Design review of a minibinder against a nuclear transport factor 2 family protein

The target was a nuclear transport factor 2 family protein from Gammaproteobacteria, or possibly one domain of it. Its site combined strands bearing hydrophobic side chains with helices and loops, and included several positively charged residues.

Target sequence: MTHDIAALTARVSALENERLVSACMHRYMRLCDDLNVDTDLQPLLELFTSDAVWEGEGDYYRKKLGRHIGVAAIGDMFARYTRPPAHFRFNLHVLGNEVIHVADNTAQGQWVLVQPSDFTSGLSHLNAAQINADFKFHNGHWRISHFRTRNLFSRAMSTPWQQGESVPVPPATTAKESTHE

Starting sequence of the 94-residue binder: SEYRRRLRRIFREFQELLEEKGVEDDVETEEERREFIEENREELEELARKHGVEDPYRYFLKMLTFAYQTGMLGDPDEELPEGNVEALEAYLRR

Here is the predicted structure of the unmutated complex.
């Protein structure tokens, strides 16, 4: 009985750490979605170690995105999107094909990013990237210690994501029109 | 098509101008892009005349906006993917 409990505890702990690493990356992406004029960057920067590295990989993204060493430099990179006028109407970060490996107080993860964007200029864009990230666990928190993004494709869209009307909603099912649309 | 081949040629020549002028982060805002177009009006009018472009101010302002936001800024050797040619054509018509 005691051995069964210890084995289950170890398995639950391993799964919990993988889930926490995944949640760190998902929170990073959600905060990137919300990056806009006057965004407080502190919640985003708290996801990084103080000595973290954020960089573009491959010839294209290294030139376009550069390499930023330390959380202060990473903050300077993101600060560009907090200055008026607004750059995006929306900028969605959708992660898939997640692979996470946790070993002691470190972790590695891989994702594919699909990123539809809508610019305030009226252009629409679709970007895809391979992401590789390293994480460190310290004082109860997983933080990004190295973020690498490599372009898979980038494409401007000939038809904007939104051409006027909102997407249709299902008809209301109540007779009294009590819905708050 | 001949229209899209012409558009590719215009875009390449426009990119050559951007490279010659050393354009980087100084066209990030709409105001900065307008300033660039105004400062280079004579050269852009020449390019427009060469290719039969009407209203060069609006045409090249849109082309500059496209180049900036798609990450195609200032590299005349980078060939536009066919999908980006379609997108540029559509954007210029708006």
């Amino acid at each position: 009985m005691t051995h069964d409990i210890a084995a289950l505890t170890a398995r639950v702990s391993a799964l919990e750490n993988e889930r926490l690493v995944s949640a760190c990356m998902h929170r990073y992406m959600r905060l990137c979605d919300d990056l806009n004029v006057d965004t407080d960057l502190q919640p985003l920067l708290e996801l990084f170690t103080s000595d973290a590295v954020w960089e573009g990989e491959g010839d294209y993204y290294r030139k376009k995105l550069g390499r930023h060493i330390g959380v202060a430099a990473i903050g300077d990179m993101f600060a560009r999107y907090t200055r008026p006028p607004a750059h995006f109407r929306f900028n969605l970060h959708v992660l898939g094909n997640e692979v996470i490996h946790v070993a002691d107080n470190t972790a590695q993860g891989q994702w594919v990013l699909v990123q539809p964007s809508d610019f305030t200029s009226g252009l629409s864009h679709l970007n895809a990237a391979q992401i590789n990230a390293d994480f460190k666990f310290h004082n109860g928190h997983w933080r990004i210690s190295h973020f690498r993004t490599r372009n898979l494709f980038s494409r401007a869209m000939s038809t904007p994501w939104q051409q006027g009307e909102s997407v249709p909603v299902p008809p209301a099912t109540t007779a009294k029109e009590s819905t708050h649309e | 098509s001949e229209y899209r081949r012409r558009l590719r040629r215009i875009f390449r020549e426009f990119q050559e101008l951007l490279e010659e002028k050393g354009v980087e982060d100084d066209v990030e805002t709409e105001e900065e892009r307008r300033e660039f177009i105004e400062e280079n009006r004579e050269e852009l009018e020449e390019l427009a005349r060469k290719h039969g472009v009407e209203d060069p101010y609006r045409y090249f302002l849109k082309m500059l906006t496209f180049a900036y936001q798609t990450g195609m800024l200032g590299d005349p050797d980078e060939e536009l993917p066919e999908g980006n040619v379609e997108a540029l054509e559509a954007y210029l018509r708006r």

At the start, binder helices 3 and 4 lay against a patch around target Phe119, Leu123 and Ala156, while acidic binder residues paired with target Arg80 and Arg155. All structures and binding outcomes here were computed, not measured. Each design was made from and compared with the best so far, called the parent sequence, and every edited position belonged to the binder.

Design 1. The edits were alanine in place of Glu28, a loop residue salt-bridged to target Arg80, and phenylalanine in place of Tyr68, which grazed target His87 from helix 3. Computed binding was essentially unchanged, and neither edit was kept. Ala28 only brushed target Arg83, but binder Glu86 gained contact with target Ser158, perhaps offsetting the lost bridge.

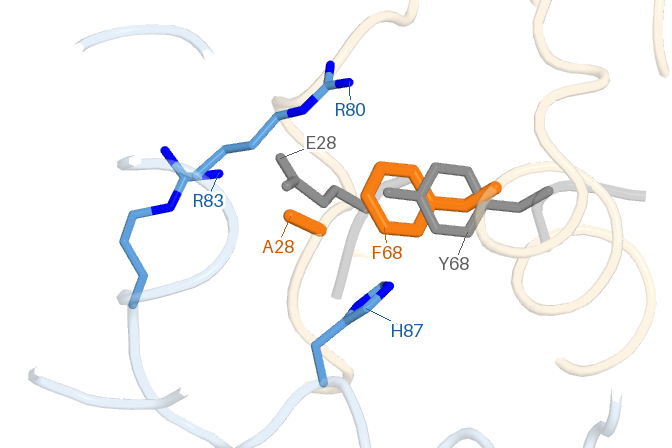
Alanine in place of Glu28 and phenylalanine in place of Tyr68, with old side chains gray, new ones orange, and target Arg80, Arg83 and His87 blue. Each close-up shows one of several predicted models, with close polar atoms joined by dashes; the text goes by what most predictions agree on, which may be fewer bonds.

Design 2. Asparagine went in place of Glu78, a loop residue lightly touching target Tyr60, and leucine in place of Asn84, which hydrogen-bonded from helix 4 to the backbone of target Ala156. By the model, this design was far less likely to bind. No reliable complex emerged. Leucine's side chain cannot hydrogen-bond, a plausible cause, though neither edit was tested alone.

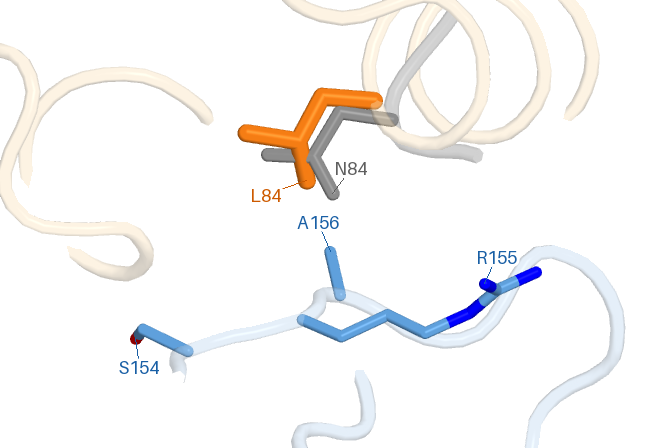
Leucine in place of Asn84, with target Ser154, Arg155 and Ala156.

Design 3. This design carried leucine in place of Glu28, tyrosine in place of Phe66 and glutamine in place of Arg94. Glu28 had paired with target Arg80, Phe66 had rested on target Leu123 and Ala156, and the terminal Arg94 had met target Pro160 and hydrogen-bonded to the Gly122 backbone. Computed binding went down sharply. The binder could not be placed with confidence, possibly because several attachment points changed at once.

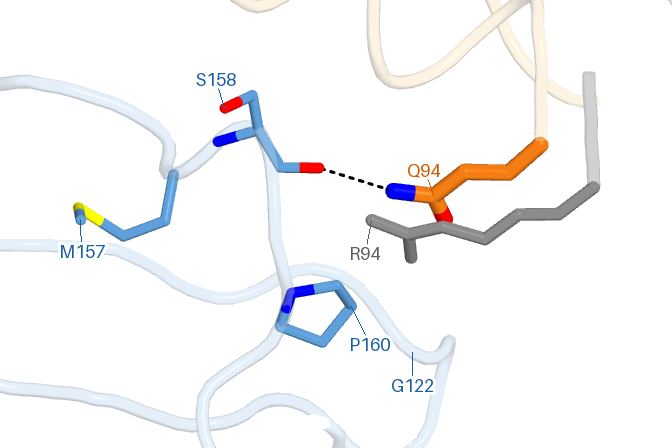
Glutamine in place of Arg94, with target Gly122, Met157, Ser158 and Pro160.

Design 4. Threonine in place of Gln69 came with isoleucine in place of Arg94, the partner of target Gly122 and Pro160. From helix 3, Gln69 had contacted target Phe119 and Leu123 and hydrogen-bonded to Ser121. The pair underperformed in silico. Its docking was uncertain, and the shorter, branched side chains may have lacked the necessary reach.

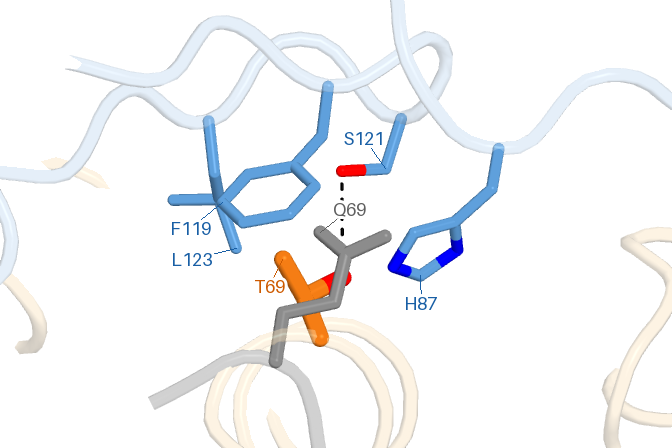
Threonine in place of Gln69, with target His87, Phe119, Ser121 and Leu123.

Design 5. The only edit was leucine in place of Phe66, the helix 3 ring lying against target Leu123 and Ala156. It was predicted to diminish binding greatly. No dependable bound arrangement was found, suggesting that hydrophobicity alone was insufficient and that this patch needed the ring's size or flat face.

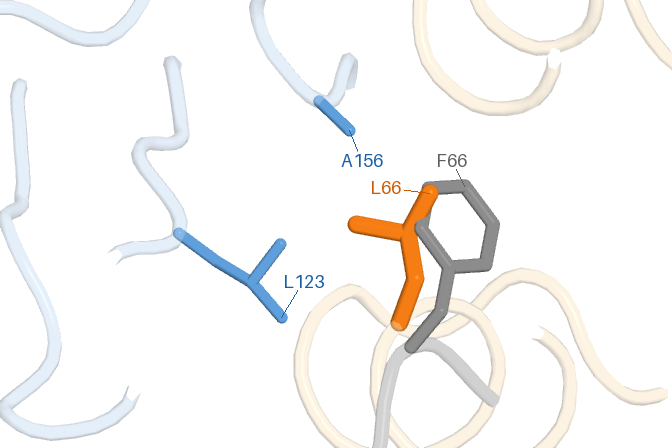
Leucine in place of Phe66, with target Leu123 and Ala156.

Design 6. The edits were valine in place of Thr65, histidine in place of Ala90 and valine in place of Tyr91. Thr65 had skimmed target Ser121 and Leu123, while on helix 4 Ala90 had met target Ser158 and Tyr91 target Leu123. The design underperformed badly in silico. Its position on the target was unresolved, so crowding by histidine and loss of the tyrosine ring remained only candidate causes.

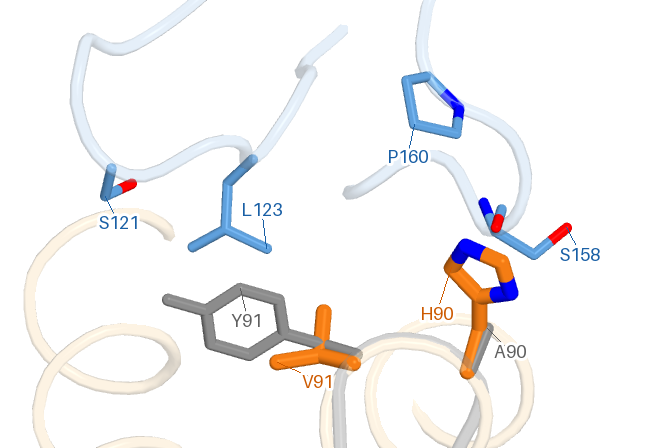
Histidine in place of Ala90 and valine in place of Tyr91, overlaid on the parent's pose, with target Ser121, Leu123, Ser158 and Pro160.

Design 7. Tyrosine went in place of His51 on helix 2, and aspartate in place of Pro81 in a loop. Neither old residue had touched the target consistently. Computed binding went up, and this became the parent sequence. Asp81 formed a salt bridge with target Arg155, binder Asn84 added hydrogen bonds to that arginine and the target Ser154 backbone, and binder Thr70 met target His125. Tyr51 stayed off the interface, making the charge pair the likelier, though unisolated, explanation.

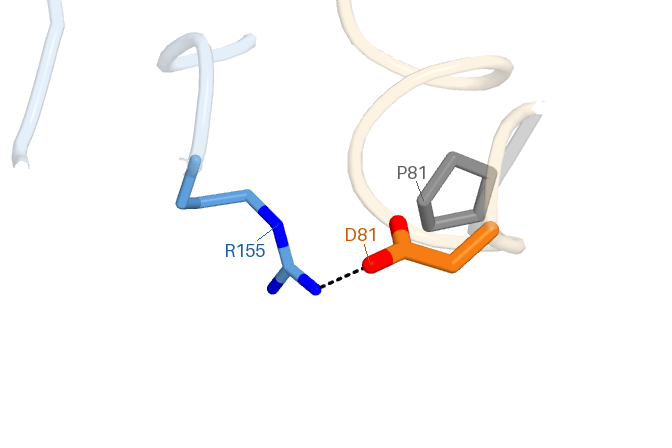
Aspartate in place of Pro81, with target Arg155.

Design 8. This design had alanine in place of Gly71, glutamate in place of Met72 and serine in place of Gly83. The Gly71 backbone had hydrogen-bonded to target Tyr60, which Met72 grazed, and Gly83 had brushed target Arg155 and Ala156. The model rated it less likely to bind. Ala71 met target Lys64 and Ser83 target Arg155, but the Tyr60 bond disappeared, as did binder Glu78's packing on that tyrosine and Asn84's recently gained bonds. Side chains at the former glycines may have displaced their neighbours.

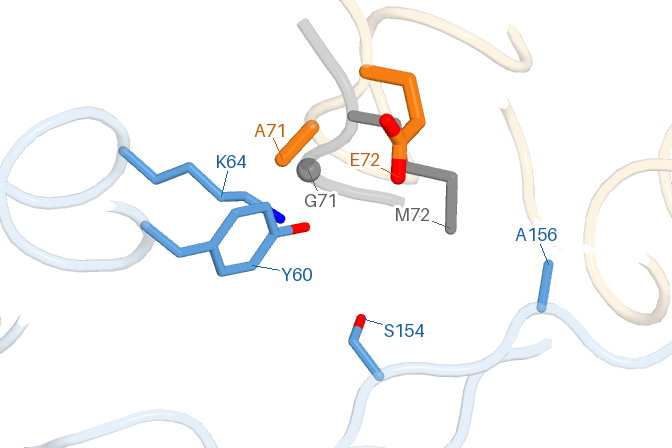
Alanine in place of Gly71 and glutamate in place of Met72, with target Tyr60, Lys64, Ser154 and Ala156.

Design 9. The only edit was phenylalanine in place of Gln69, which in this parent lay against target Phe119 and hydrogen-bonded to Ser121. It was predicted to boost binding greatly and entered the parent sequence. The ring settled against target His87, Phe119 and Ser121. Aromatic packing apparently outweighed the loss of the glutamine's bond, of binder Thr70's contact with target His125, and of binder Asn84's bond to target Arg155.

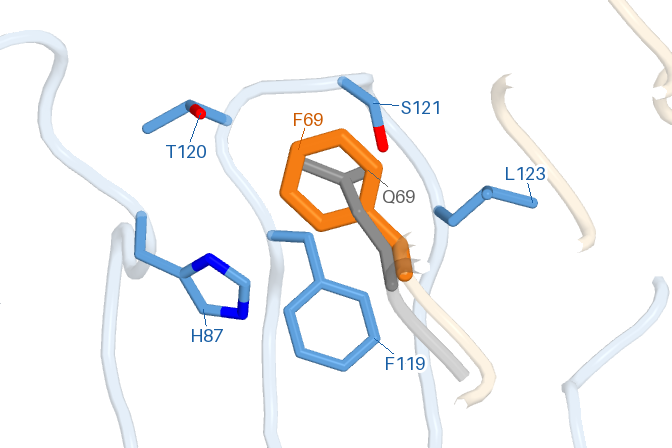
Phenylalanine in place of Gln69, with target His87, Phe119, Thr120, Ser121 and Leu123.

Design 10. Tyrosine in place of Arg4, off the interface on helix 1, accompanied glutamate in place of Gly71, whose backbone now hydrogen-bonded to target Lys64. Computed binding fell steeply. Tyr4 made no lasting contact and Glu71 kept the backbone bond, but the binder shifted, and its Asp81 bridge and Asn84 packing with target Arg155 were lost. As in design 8, the loop may have needed glycine's flexibility.

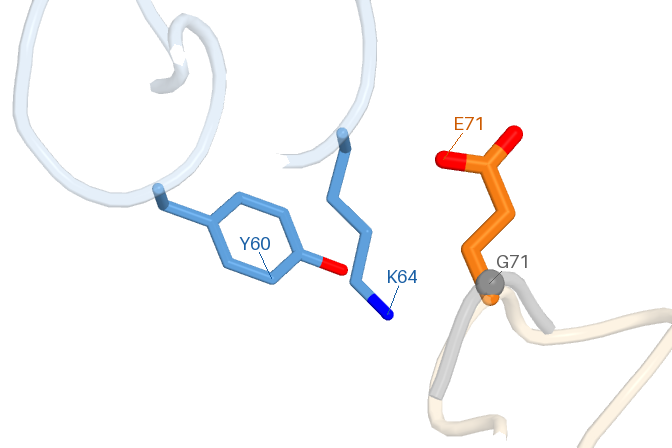
Glutamate in place of Gly71, with target Tyr60 and Lys64.

Design 11. Alanine went in place of Met63, a helix 3 residue without a consistent target partner. By the model, binding was about as likely as before, and the parent sequence stood. Alanine did not engage the target either, which probably explained the indifference.

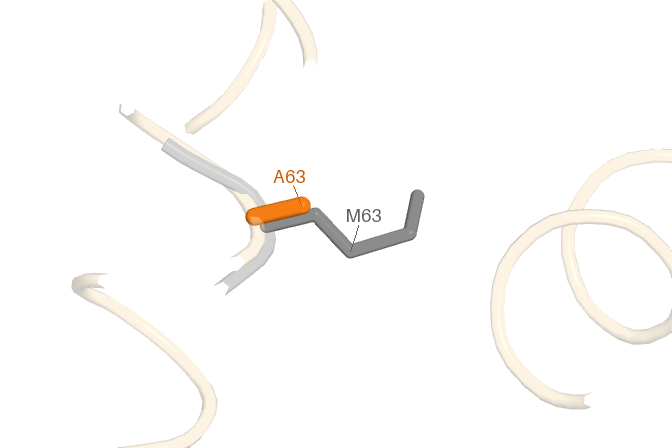
Alanine in place of Met63, with no target residue near enough to draw.

Design 12. The edit was phenylalanine in place of Thr70, which lightly touched target His125 and Ala156 from helix 3. Computed binding held roughly level, and the edit was not retained. The ring reached target Phe119, Leu123, Ser124, His125 and Ala156, but among other changes binder Phe66 lost target Leu123 and binder Glu28 lost its bridge to target Arg80. Gains and losses seemingly cancelled.

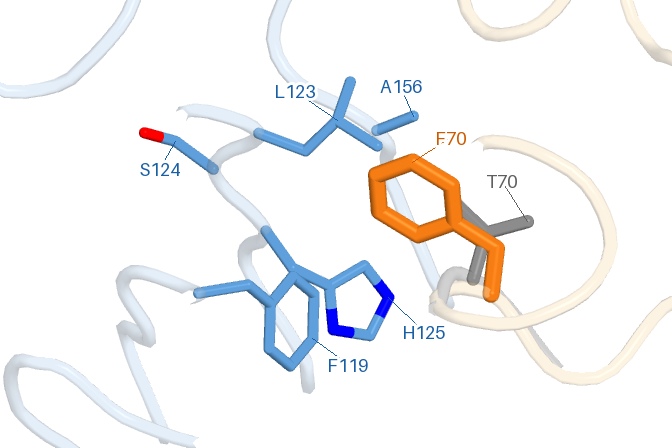
Phenylalanine in place of Thr70, with target Phe119, Leu123, Ser124, His125 and Ala156.

Design 13. The edits were leucine in place of Arg4, serine in place of Asp26 and phenylalanine in place of Met72. Of these, only Met72, in the loop after helix 3, had reached the target, grazing Lys64. The design outperformed the parent sequence in silico and replaced it. Phe72 brushed target Tyr60, Lys64 and Ser154, the other two stayed clear, and binder Glu86 lost target Ser158. These faint contacts did not explain the gain.

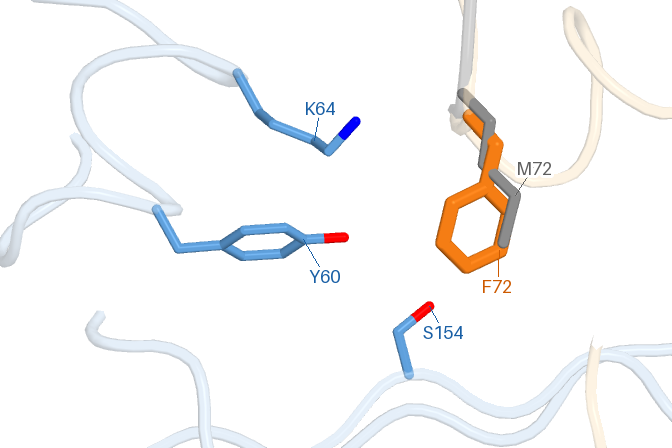
Phenylalanine in place of Met72, with target Tyr60, Lys64 and Ser154.

Design 14. Glutamate went in place of both Thr29 and Leu73, and valine in place of Asn84. Thr29 had rested on target Pro85, Leu73 had skimmed target Lys64, and Asn84 had hydrogen-bonded to target Arg155 and the Ser154 and Ala156 backbone. The set was predicted to diminish binding severely. Glu29 kept its contact and Glu73 touched the target only lightly, while Val84 disengaged and binder Glu78 lost target Tyr60. Together with design 2, this implicated the asparagine's bonds without isolating them.

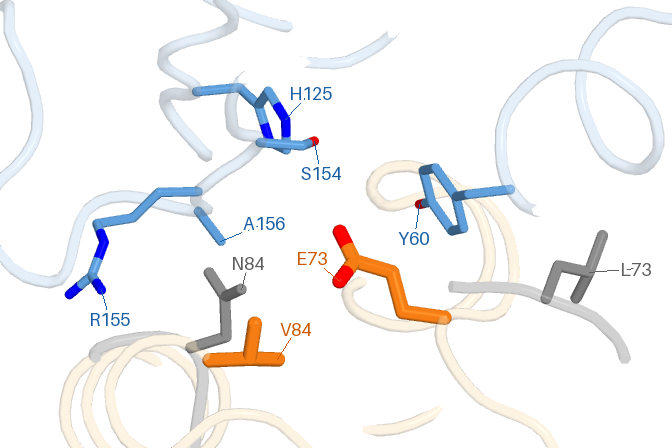
Valine in place of Asn84 and glutamate in place of Leu73, with target Tyr60, His125, Ser154, Arg155 and Ala156.

Design 15. Asparagine in place of Thr70, which grazed target His125 and Ala156, was paired with histidine in place of Ala87, which sat against target Ala156 and Met157. The model found binding much less likely. It gave no trustworthy complex, perhaps because histidine was too bulky where helix 4 approached the target.

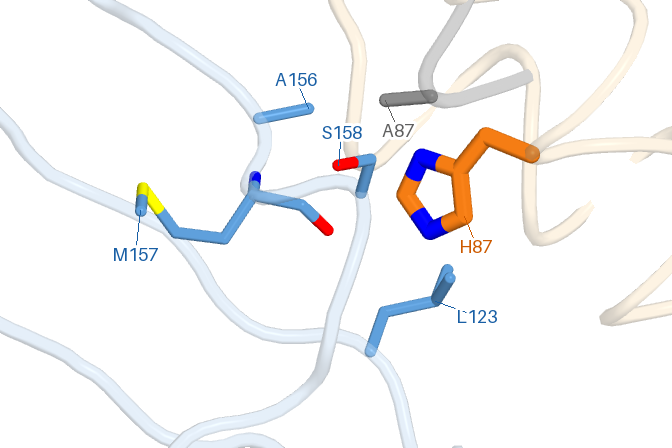
Histidine in place of Ala87, with target Leu123, Ala156, Met157 and Ser158.

Design 16. Glutamine in place of Phe69 and methionine in place of Phe72 restored two starting residues. Phe69 had lain against target His87, Phe119 and Ser121, and Phe72 had brushed target Tyr60, Lys64 and Ser154. Computed binding dropped a long way. Gln69 regained its bond to target Ser121 but did not pack against His87, and Met72 had no stable contact. This agreed with design 9 on the likely value of a ring at position 69.

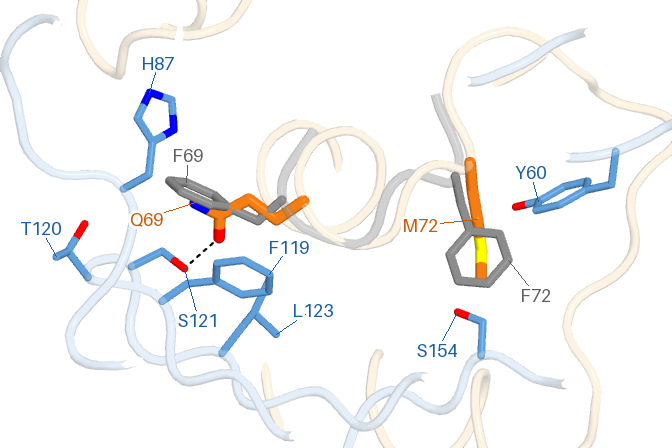
Glutamine in place of Phe69 and methionine in place of Phe72, with target Tyr60, His87, Phe119, Thr120, Ser121, Leu123 and Ser154.

Design 17. Serine went in place of both Asp81, the salt-bridge partner of target Arg155, and Gly83, which skimmed target Arg155 and Ala156. The design underperformed in silico. Ser83 leaned on the arginine, but Ser81 lost it, and binder Asn84 lost its bond to target Ser154, as in design 8. The missing charge, the added bulk at position 83, or both could have been responsible.

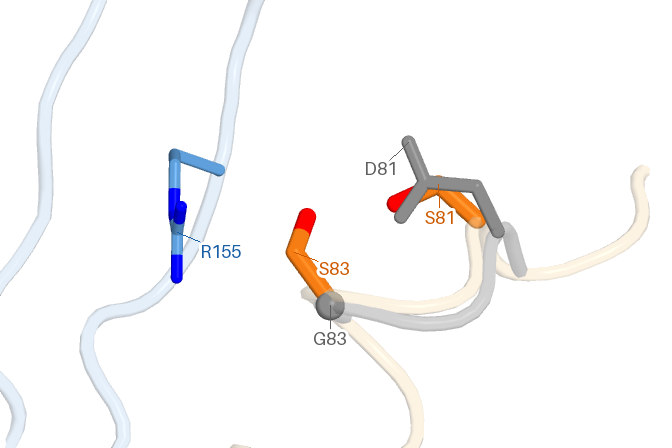
Serine in place of Gly83 and of Asp81, with target Arg155.

Design 18. The edits were lysine in place of Glu78 and arginine in place of Ala87. Glu78 had hydrogen-bonded to target Tyr60 and paired with target Lys64, and Ala87 had sat against target Ala156 and Met157. Computed binding went down heavily. No credible placement resulted, with repulsion from target Lys64 and crowding beneath helix 4 both plausible causes.

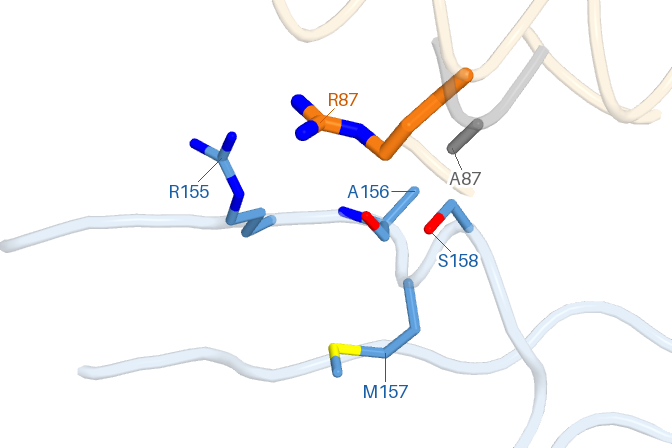
Arginine in place of Ala87, with target Arg155, Ala156, Met157 and Ser158.

The best overall was design 13, which had a confidently predicted interface and was, by the model, far more likely to bind than the start. It carried Tyr51 and Asp81 from design 7, Phe69 from design 9, and its own Leu4, Ser26 and Phe72.

Final sequence: SEYLRRLRRIFREFQELLEEKGVEDSVETEEERREFIEENREELEELARKYGVEDPYRYFLKMLTFAYFTGFLGDPDEELDEGNVEALEAYLRR

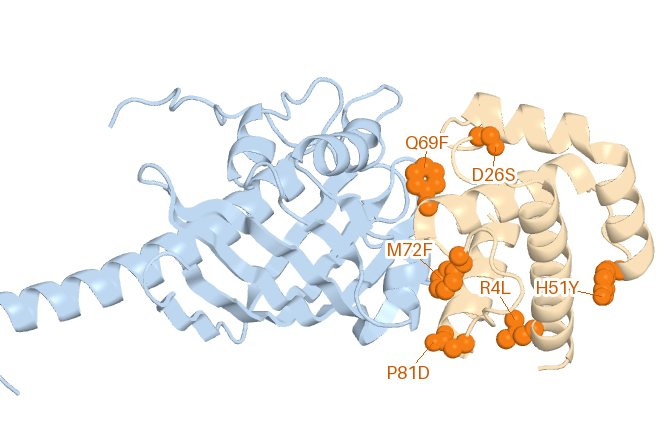
The whole final complex, with the target pale blue, the binder pale orange and side chains differing from the start as orange spheres.

The predictions most clearly favored two aromatic rings on binder helix 3, each supported by a single edit: Phe66 against target Leu123 and Ala156, and Phe69 against target His87, Phe119 and Ser121. A further ring at position 70 brought no net benefit. Around this core, the best model matched binder acids to target bases, with Glu28 at Arg80 and Arg83, Asp75 at Lys63, Glu78 at Lys64 and Asp81 at Arg155. Of these, Asp81 had the best support, whereas Glu28 appeared dispensable in the starting design.

On the less direct evidence of combined edits, the predictions favored a hydrogen-bonding asparagine at binder position 84 facing target Ser154 to Ala156, a small alanine at 87, and glycines at 71 and 83. They also favored keeping binder Ala90, Tyr91 and Arg94. The changes to avoid were removing either core ring, making position 84 hydrophobic, adding bulk where helix 4 met the target, and setting a positive charge opposite target Lys64.